Side-chain requirements of a minibinder against a bacterial ABM domain

The binder covers a surface of a bacterial ABM domain-containing protein where helices, strands and a connecting loop meet. This surface offers nonpolar side chains, charged groups and exposed backbone to a 68-residue minibinder that approaches it with two helices. Every structure and every effect on binding described here comes from computation, not from experiment.

Target sequence: MTYGCIVSMKTTPGSRDEVVAILLGAADGLPAAGCDAYVVGLADDDDVTIWVTEVWRSKEHHDASLELPEARAAMGKAMPLLTGEFTKQELAIAGGLGL

Starting binder sequence: PSRRELEEEAARVAEEVYQLVLYHFQTAGSSPDAGSERARREREEVQAAMAEGIRRLRRILRAIEALN

Here is the predicted structure of the unmutated complex.
Amino acid sequence: MTYGCIVSMKTTPGSRDEVVAILLGAADGLPAAGCDAYVVGLADDDDVTIWVTEVWRSKEHHDASLELPEARAAMGKAMPLLTGEFTKQELAIAGGLGL
Amino acid sequence: PSRRELEEEAARVAEEVYQLVLYHFQTAGSSPDAGSERARREREEVQAAMAEGIRRLRRILRAIEALN
Repeated sequence: MTYGCIVSMKTTPGSRDEVVAILLGAADGLPAAGCDAYVVGLADDDDVTIWVTEVWRSKEHHDASLELPEARAAMGKAMPLLTGEFTKQELAIAGGLGL
Repeated sequence: PSRRELEEEAARVAEEVYQLVLYHFQTAGSSPDAGSERARREREEVQAAMAEGIRRLRRILRAIEALN
């Protein structure tokens, strides 16, 4: 089943652009891992919140992607720039433009 | 503590936090009792552990920077 999730994270003050760059730099391998969409957004009501919207062929593809060396490396670089405040909403994807 | 010891500790802490993040993202909202008070407390405990691990990692990295 097509799997989606919407994730939020918060950065330390002044770090948001750097975290965005890390996330986007790690995205190249995601299509091959079964990612159909990976959208990184900046909240418009503060300067520390990042929203990531993801669509995957399955939850299993998403879960396996978290173990990839590139994903682990990206998280390792981003982690000291984050506050540890994360949210996640899982979705069953009914479809969408661009999918 | 030496630079090498601090770098090794930073790597250990980062790995622990990463495993918490994986656990949090792989189990959030998937339990039949996800709305229960027990499930909320567990999620809050994991969130708190992630935040504490990140604060510890930042302290270690600042200590390494101070050796320069």

Each design is made from, and compared with, the best one so far, called the template. Target residues are always marked as such, and all others belong to the binder.

In the variant combining E15->D and V21->I, both in the first helix, predicted recognition of the target is improved over the starting design. The shorter D15 keeps the salt bridge to target R72. Where V21 only grazes target F86, I21 rests against target M75 and F86, although Y18 loses contact with target M79. Fuller nonpolar packing is a plausible cause, but neither substitution is tested alone. Both pass into the new template.

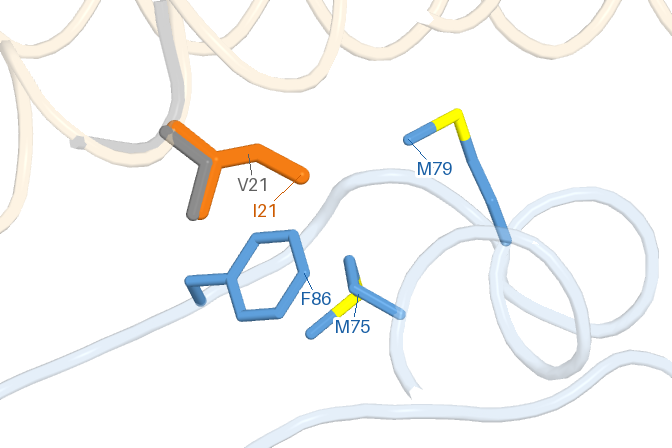
V21->I beside target M75, M79 and F86, with the old side chain in gray, the new one in orange and target residues in blue. Only one of the repeated predictions is pictured each time, with dashes for its possible hydrogen bonds; the discussion ignores those that don't recur across predictions.

The variant with A28->V in the loop and A51->K in the second helix is predicted to engage the target about as strongly as the template does. V28 gives up a marginal contact with target E90, while K51 lies along target G84 and E85, in a region that alanine scarcely reaches. Neither substitution is retained.

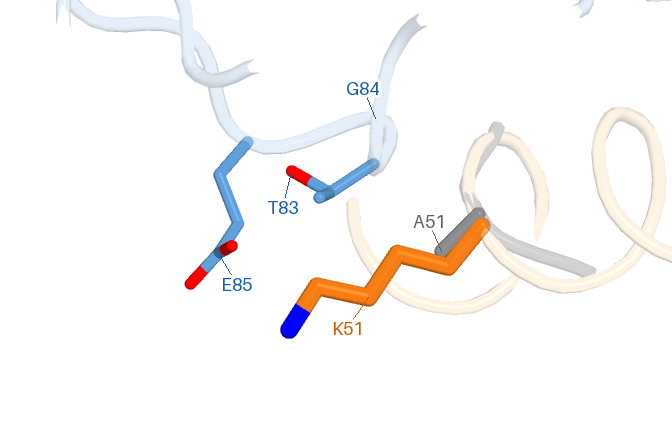
A51->K beside target T83, G84 and E85.

When R58->W is modeled in the second helix, the complex is greatly destabilized. R58 leans on target P80 and hydrogen-bonds to the backbone of target P80 and L82. The tryptophan variant cannot be placed reliably, perhaps because a rigid ring cannot reproduce the hydrogen bonds made by the tip of arginine.

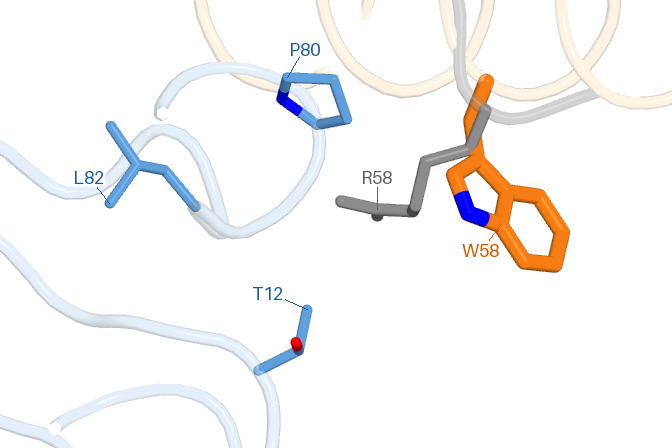
R58->W beside target T12, P80 and L82.

For R58->M, the prediction is a large setback, again without a dependable binding geometry. Methionine is flexible but its side chain donates no hydrogen bond, which suggests that bulk alone does not explain the tryptophan result.

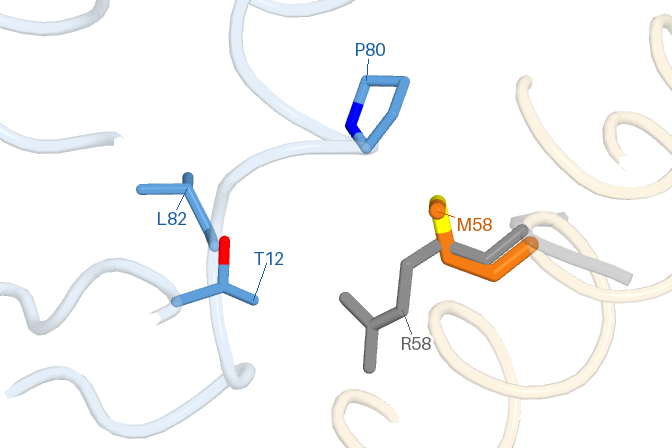
R58->M beside target T12, P80 and L82.

Under L22->I and R58->T, predicted binding is worse. I22, in the first helix, preserves the contact with target L66, whereas the short T58 loses the bonds to the target backbone and hardly reaches target P80. That loss is the likelier cause, though the contacts do not explain why this pair fares less badly than methionine alone.

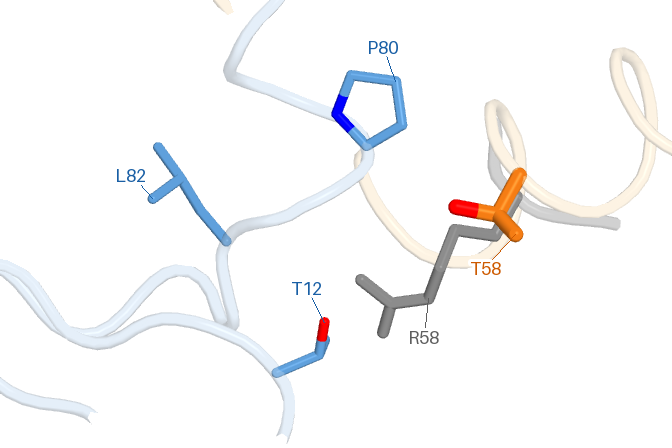
R58->T beside target T12, P80 and L82.

Where A51->N and L57->I are made in the second helix, expected affinity slips. N51 stays at the fringe of target T83 and G84, and I57 still meets target M79 and P80. The losses lie elsewhere: F25 leaves target V7, I54 leaves target L82, and Q47 no longer bonds to the backbone of target F86. Either substitution might shift how the helices sit.

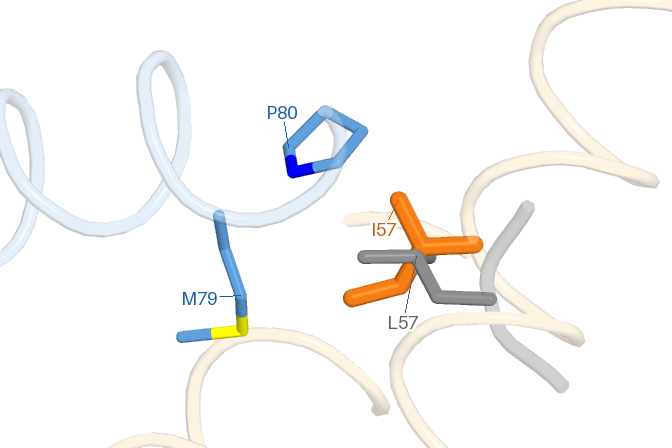
L57->I beside target M79 and P80.

In the D15->Y variant, predicted recognition is poorer than in the template. The salt bridge to target R72 disappears, and tyrosine finds no lasting partner. Since both glutamate and aspartate form this bridge, negative charge appears to be what suits the position.

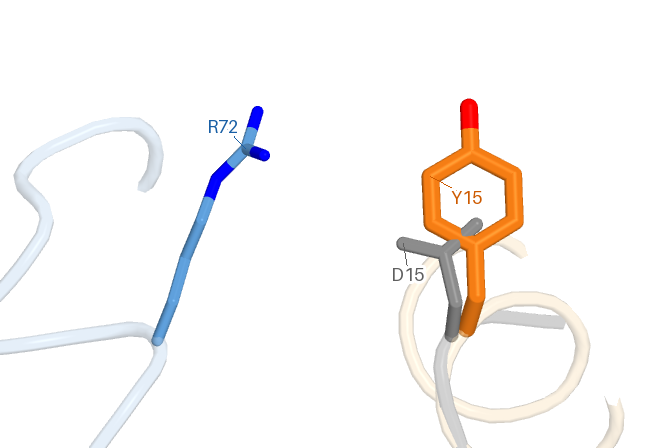
D15->Y beside target R72.

The variant with Q19->Y and L57->I is predicted to engage the target less strongly than the template does. In the first helix, Y19 turns a glancing contact with target R72 into a hydrogen bond, and I57 remains against target M79 and P80. These contacts do not account for the decline.

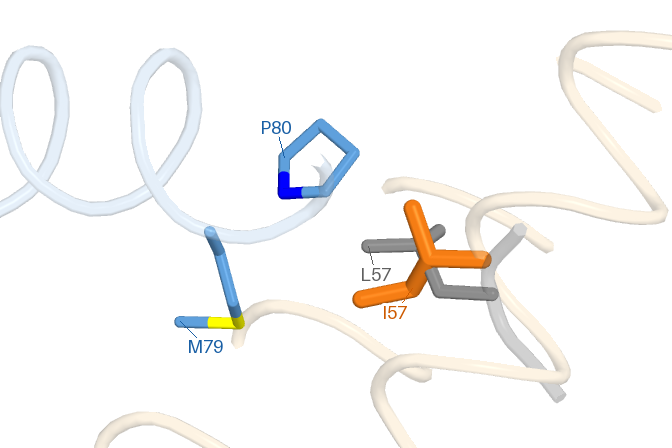
L57->I beside target M79 and P80.

When S30->N is modeled, the stability of the complex is essentially unaffected. Both small polar side chains merely brush target E90 from the binder's loop, and the template keeps serine.

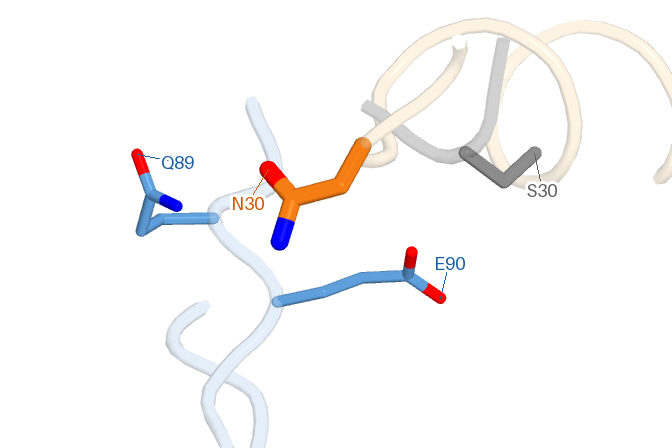
S30->N beside target Q89 and E90.

For Q47->Y with I54->K, both in the second helix, the prediction is a severe setback. In the template, Q47 hydrogen-bonds to the backbone of target F86, and I54 nestles against target M79 and L82. The variant has no trustworthy placement. A charge in that nonpolar site could be responsible, as could the loss of the glutamine amide.

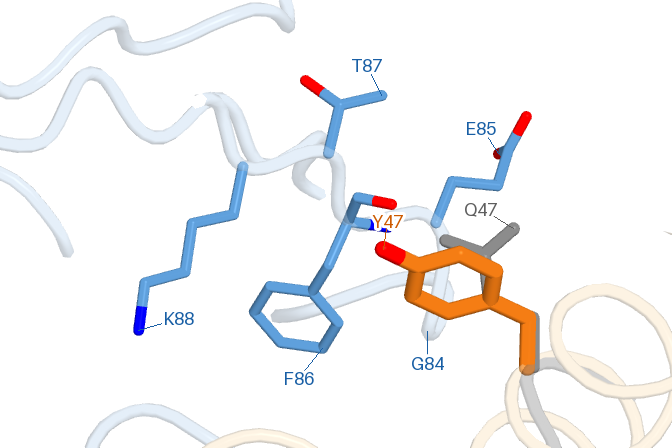
Q47->Y, overlaid on the template's pose, beside target G84, E85, F86, T87 and K88.

Under Y18->D, in the first helix, predicted binding is far worse. Tyrosine lies against target R72 and M75 and hydrogen-bonds to the backbone of target L66. Aspartate trades all of this for a salt bridge with target R72, which apparently cannot replace the coverage and reach of the aromatic side chain.

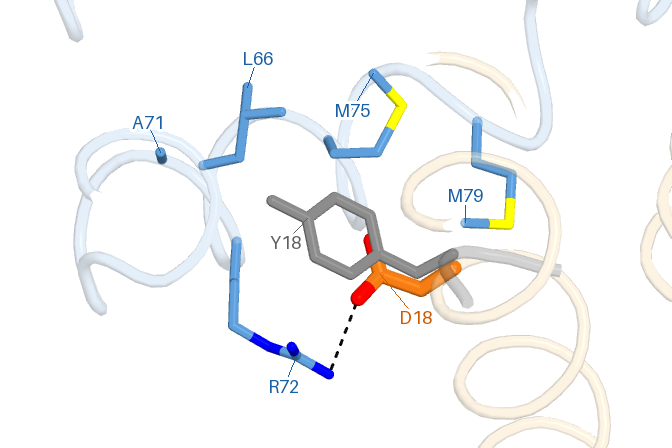
Y18->D beside target L66, R72, M75 and M79.

Where Y18->V and Q47->L are made, expected affinity falls steeply, and the binder's position becomes uncertain. Both new side chains are nonpolar, so neither can make its predecessor's hydrogen bond to the target backbone, and valine also lacks the ring that covers target R72 and M75. Their effects cannot be separated.

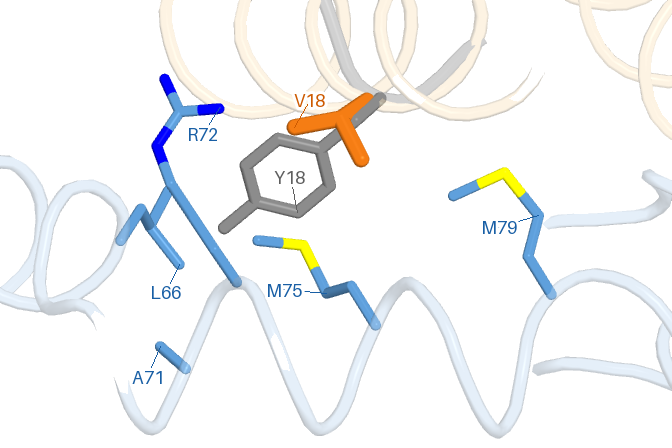
Y18->V beside target L66, R72, M75 and M79.

In the variant with H24->I and L57->I, predicted recognition is poorer than in the template. Position 24, late in the first helix, loses its faint contact with target F86, and I57 keeps target M79 but releases target P80, while A28 gains contact with target K88. Every design containing I57 fares worse, possibly because β-branching suits this helical site poorly, but the substitution is never isolated.

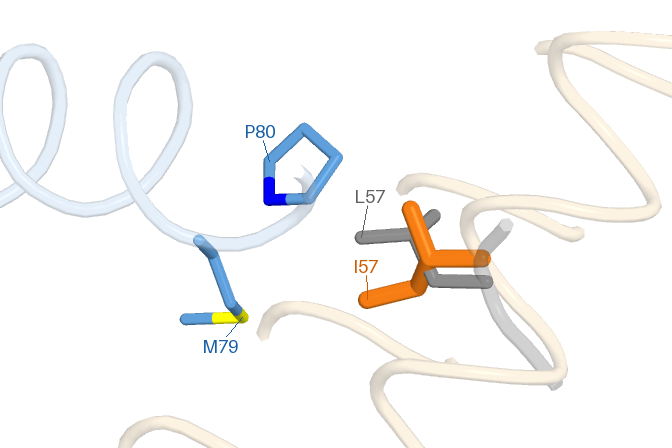
L57->I beside target M79 and P80.

The H24->Y variant is predicted to engage the target more strongly than the template does. Histidine only skims target F86, whereas Y24 packs against target F86 and K88, hydrogen-bonds to the backbone of the former, and bonds through its own backbone to the latter. The longer, hydroxyl-tipped side chain seems well matched to this strand. Nearby, L22 gains target E67 and Q26 forms hydrogen bonds with target K59 and D63, although I21 loses target F86 and L57 loses target P80. This design becomes the template.

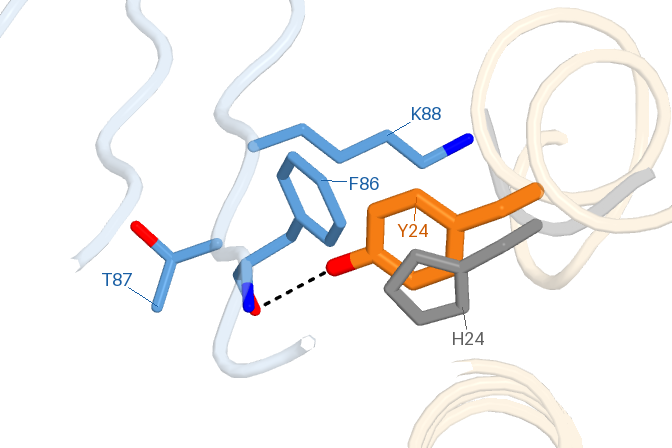
H24->Y beside target F86, T87 and K88.

When V17->M is modeled in the first helix, the complex is destabilized. Either side chain contacts target M79. Elsewhere, I21 regains target F86 and R58 reaches target T12, but I54 parts from target L82 and R58 loses its bond to the backbone of target P80. The longer methionine may displace the second helix.

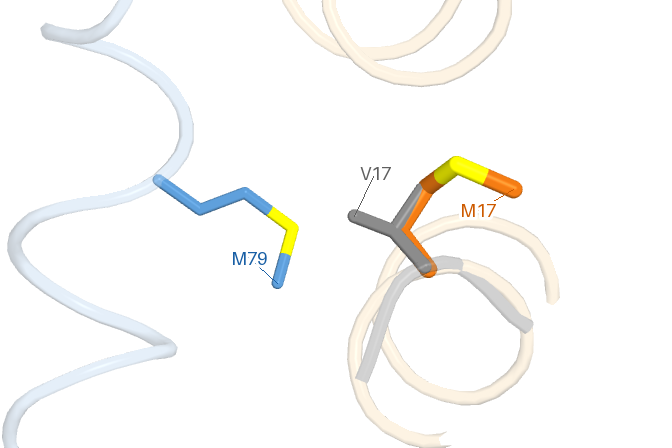
V17->M beside target M79.

For Q26->R with I54->Y, the prediction is a major setback, with no reliable arrangement of the complex. In the template, Q26 hydrogen-bonds with target K59, D63 and E67 from the end of the first helix. Arginine may disrupt this network, or tyrosine may be too large for the place of I54 against target M79 and L82.

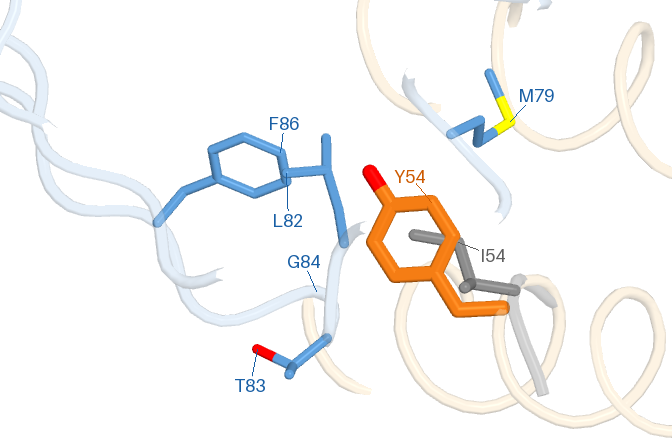
I54->Y beside target M79, L82, T83, G84 and F86.

Under M50->Q and R58->F, predicted binding is much worse, and the binder again cannot be positioned with confidence. Glutamine puts a polar group where M50, in the second helix, covers target F86, and phenylalanine cannot make the hydrogen bonds of R58. Other replacements of R58 are as damaging on their own, so the cost of Q50 remains unknown.

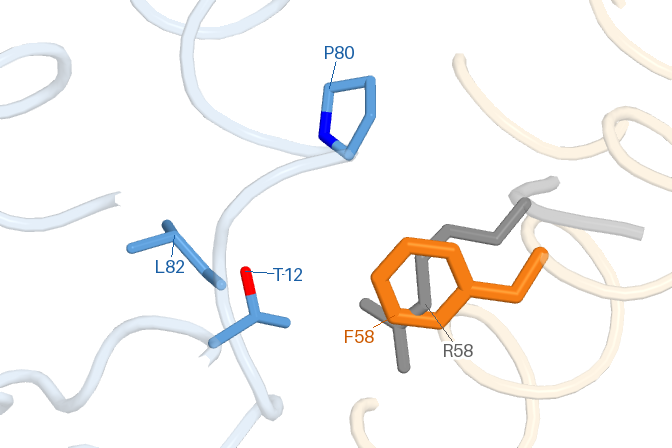
R58->F beside target T12, P80 and L82.

The best design overall carries E15->D, V21->I and H24->Y. It is predicted to bind far better than the starting design, and its interface is modeled with confidence.

Final binder sequence: PSRRELEEEAARVADEVYQLILYYFQTAGSSPDAGSERARREREEVQAAMAEGIRRLRRILRAIEALN

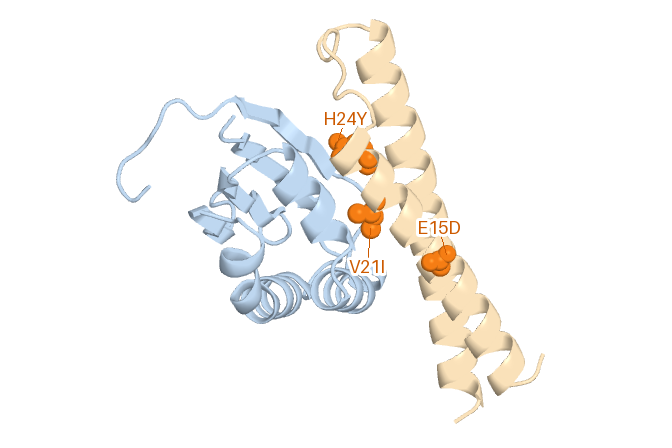
The final complex, with the target in pale blue, the binder in pale orange and the side chains that differ from the start as orange spheres.

On the first helix, the predictions favor an acidic residue at 15 facing target R72, tyrosine at 18 over target R72 and M75, and compact nonpolar residues at 17 and 21 against target M79 and M75. They also favor tyrosine at 24, which joins F25 on target F86 and K88 and bonds to the strand backbone. On the second helix, the clearest preference is for arginine at 58, donating hydrogen bonds to the backbone of target P80 and L82. Paired substitutions give more tentative support to nonpolar M50, I54 and L57, and to hydrogen-bonding glutamines at 26 and 47. The predictions disfavor replacing R58, shrinking Y18, removing the charge at 15 or lengthening V17, and possibly placing charge or bulk at 54 or β-branching at 57.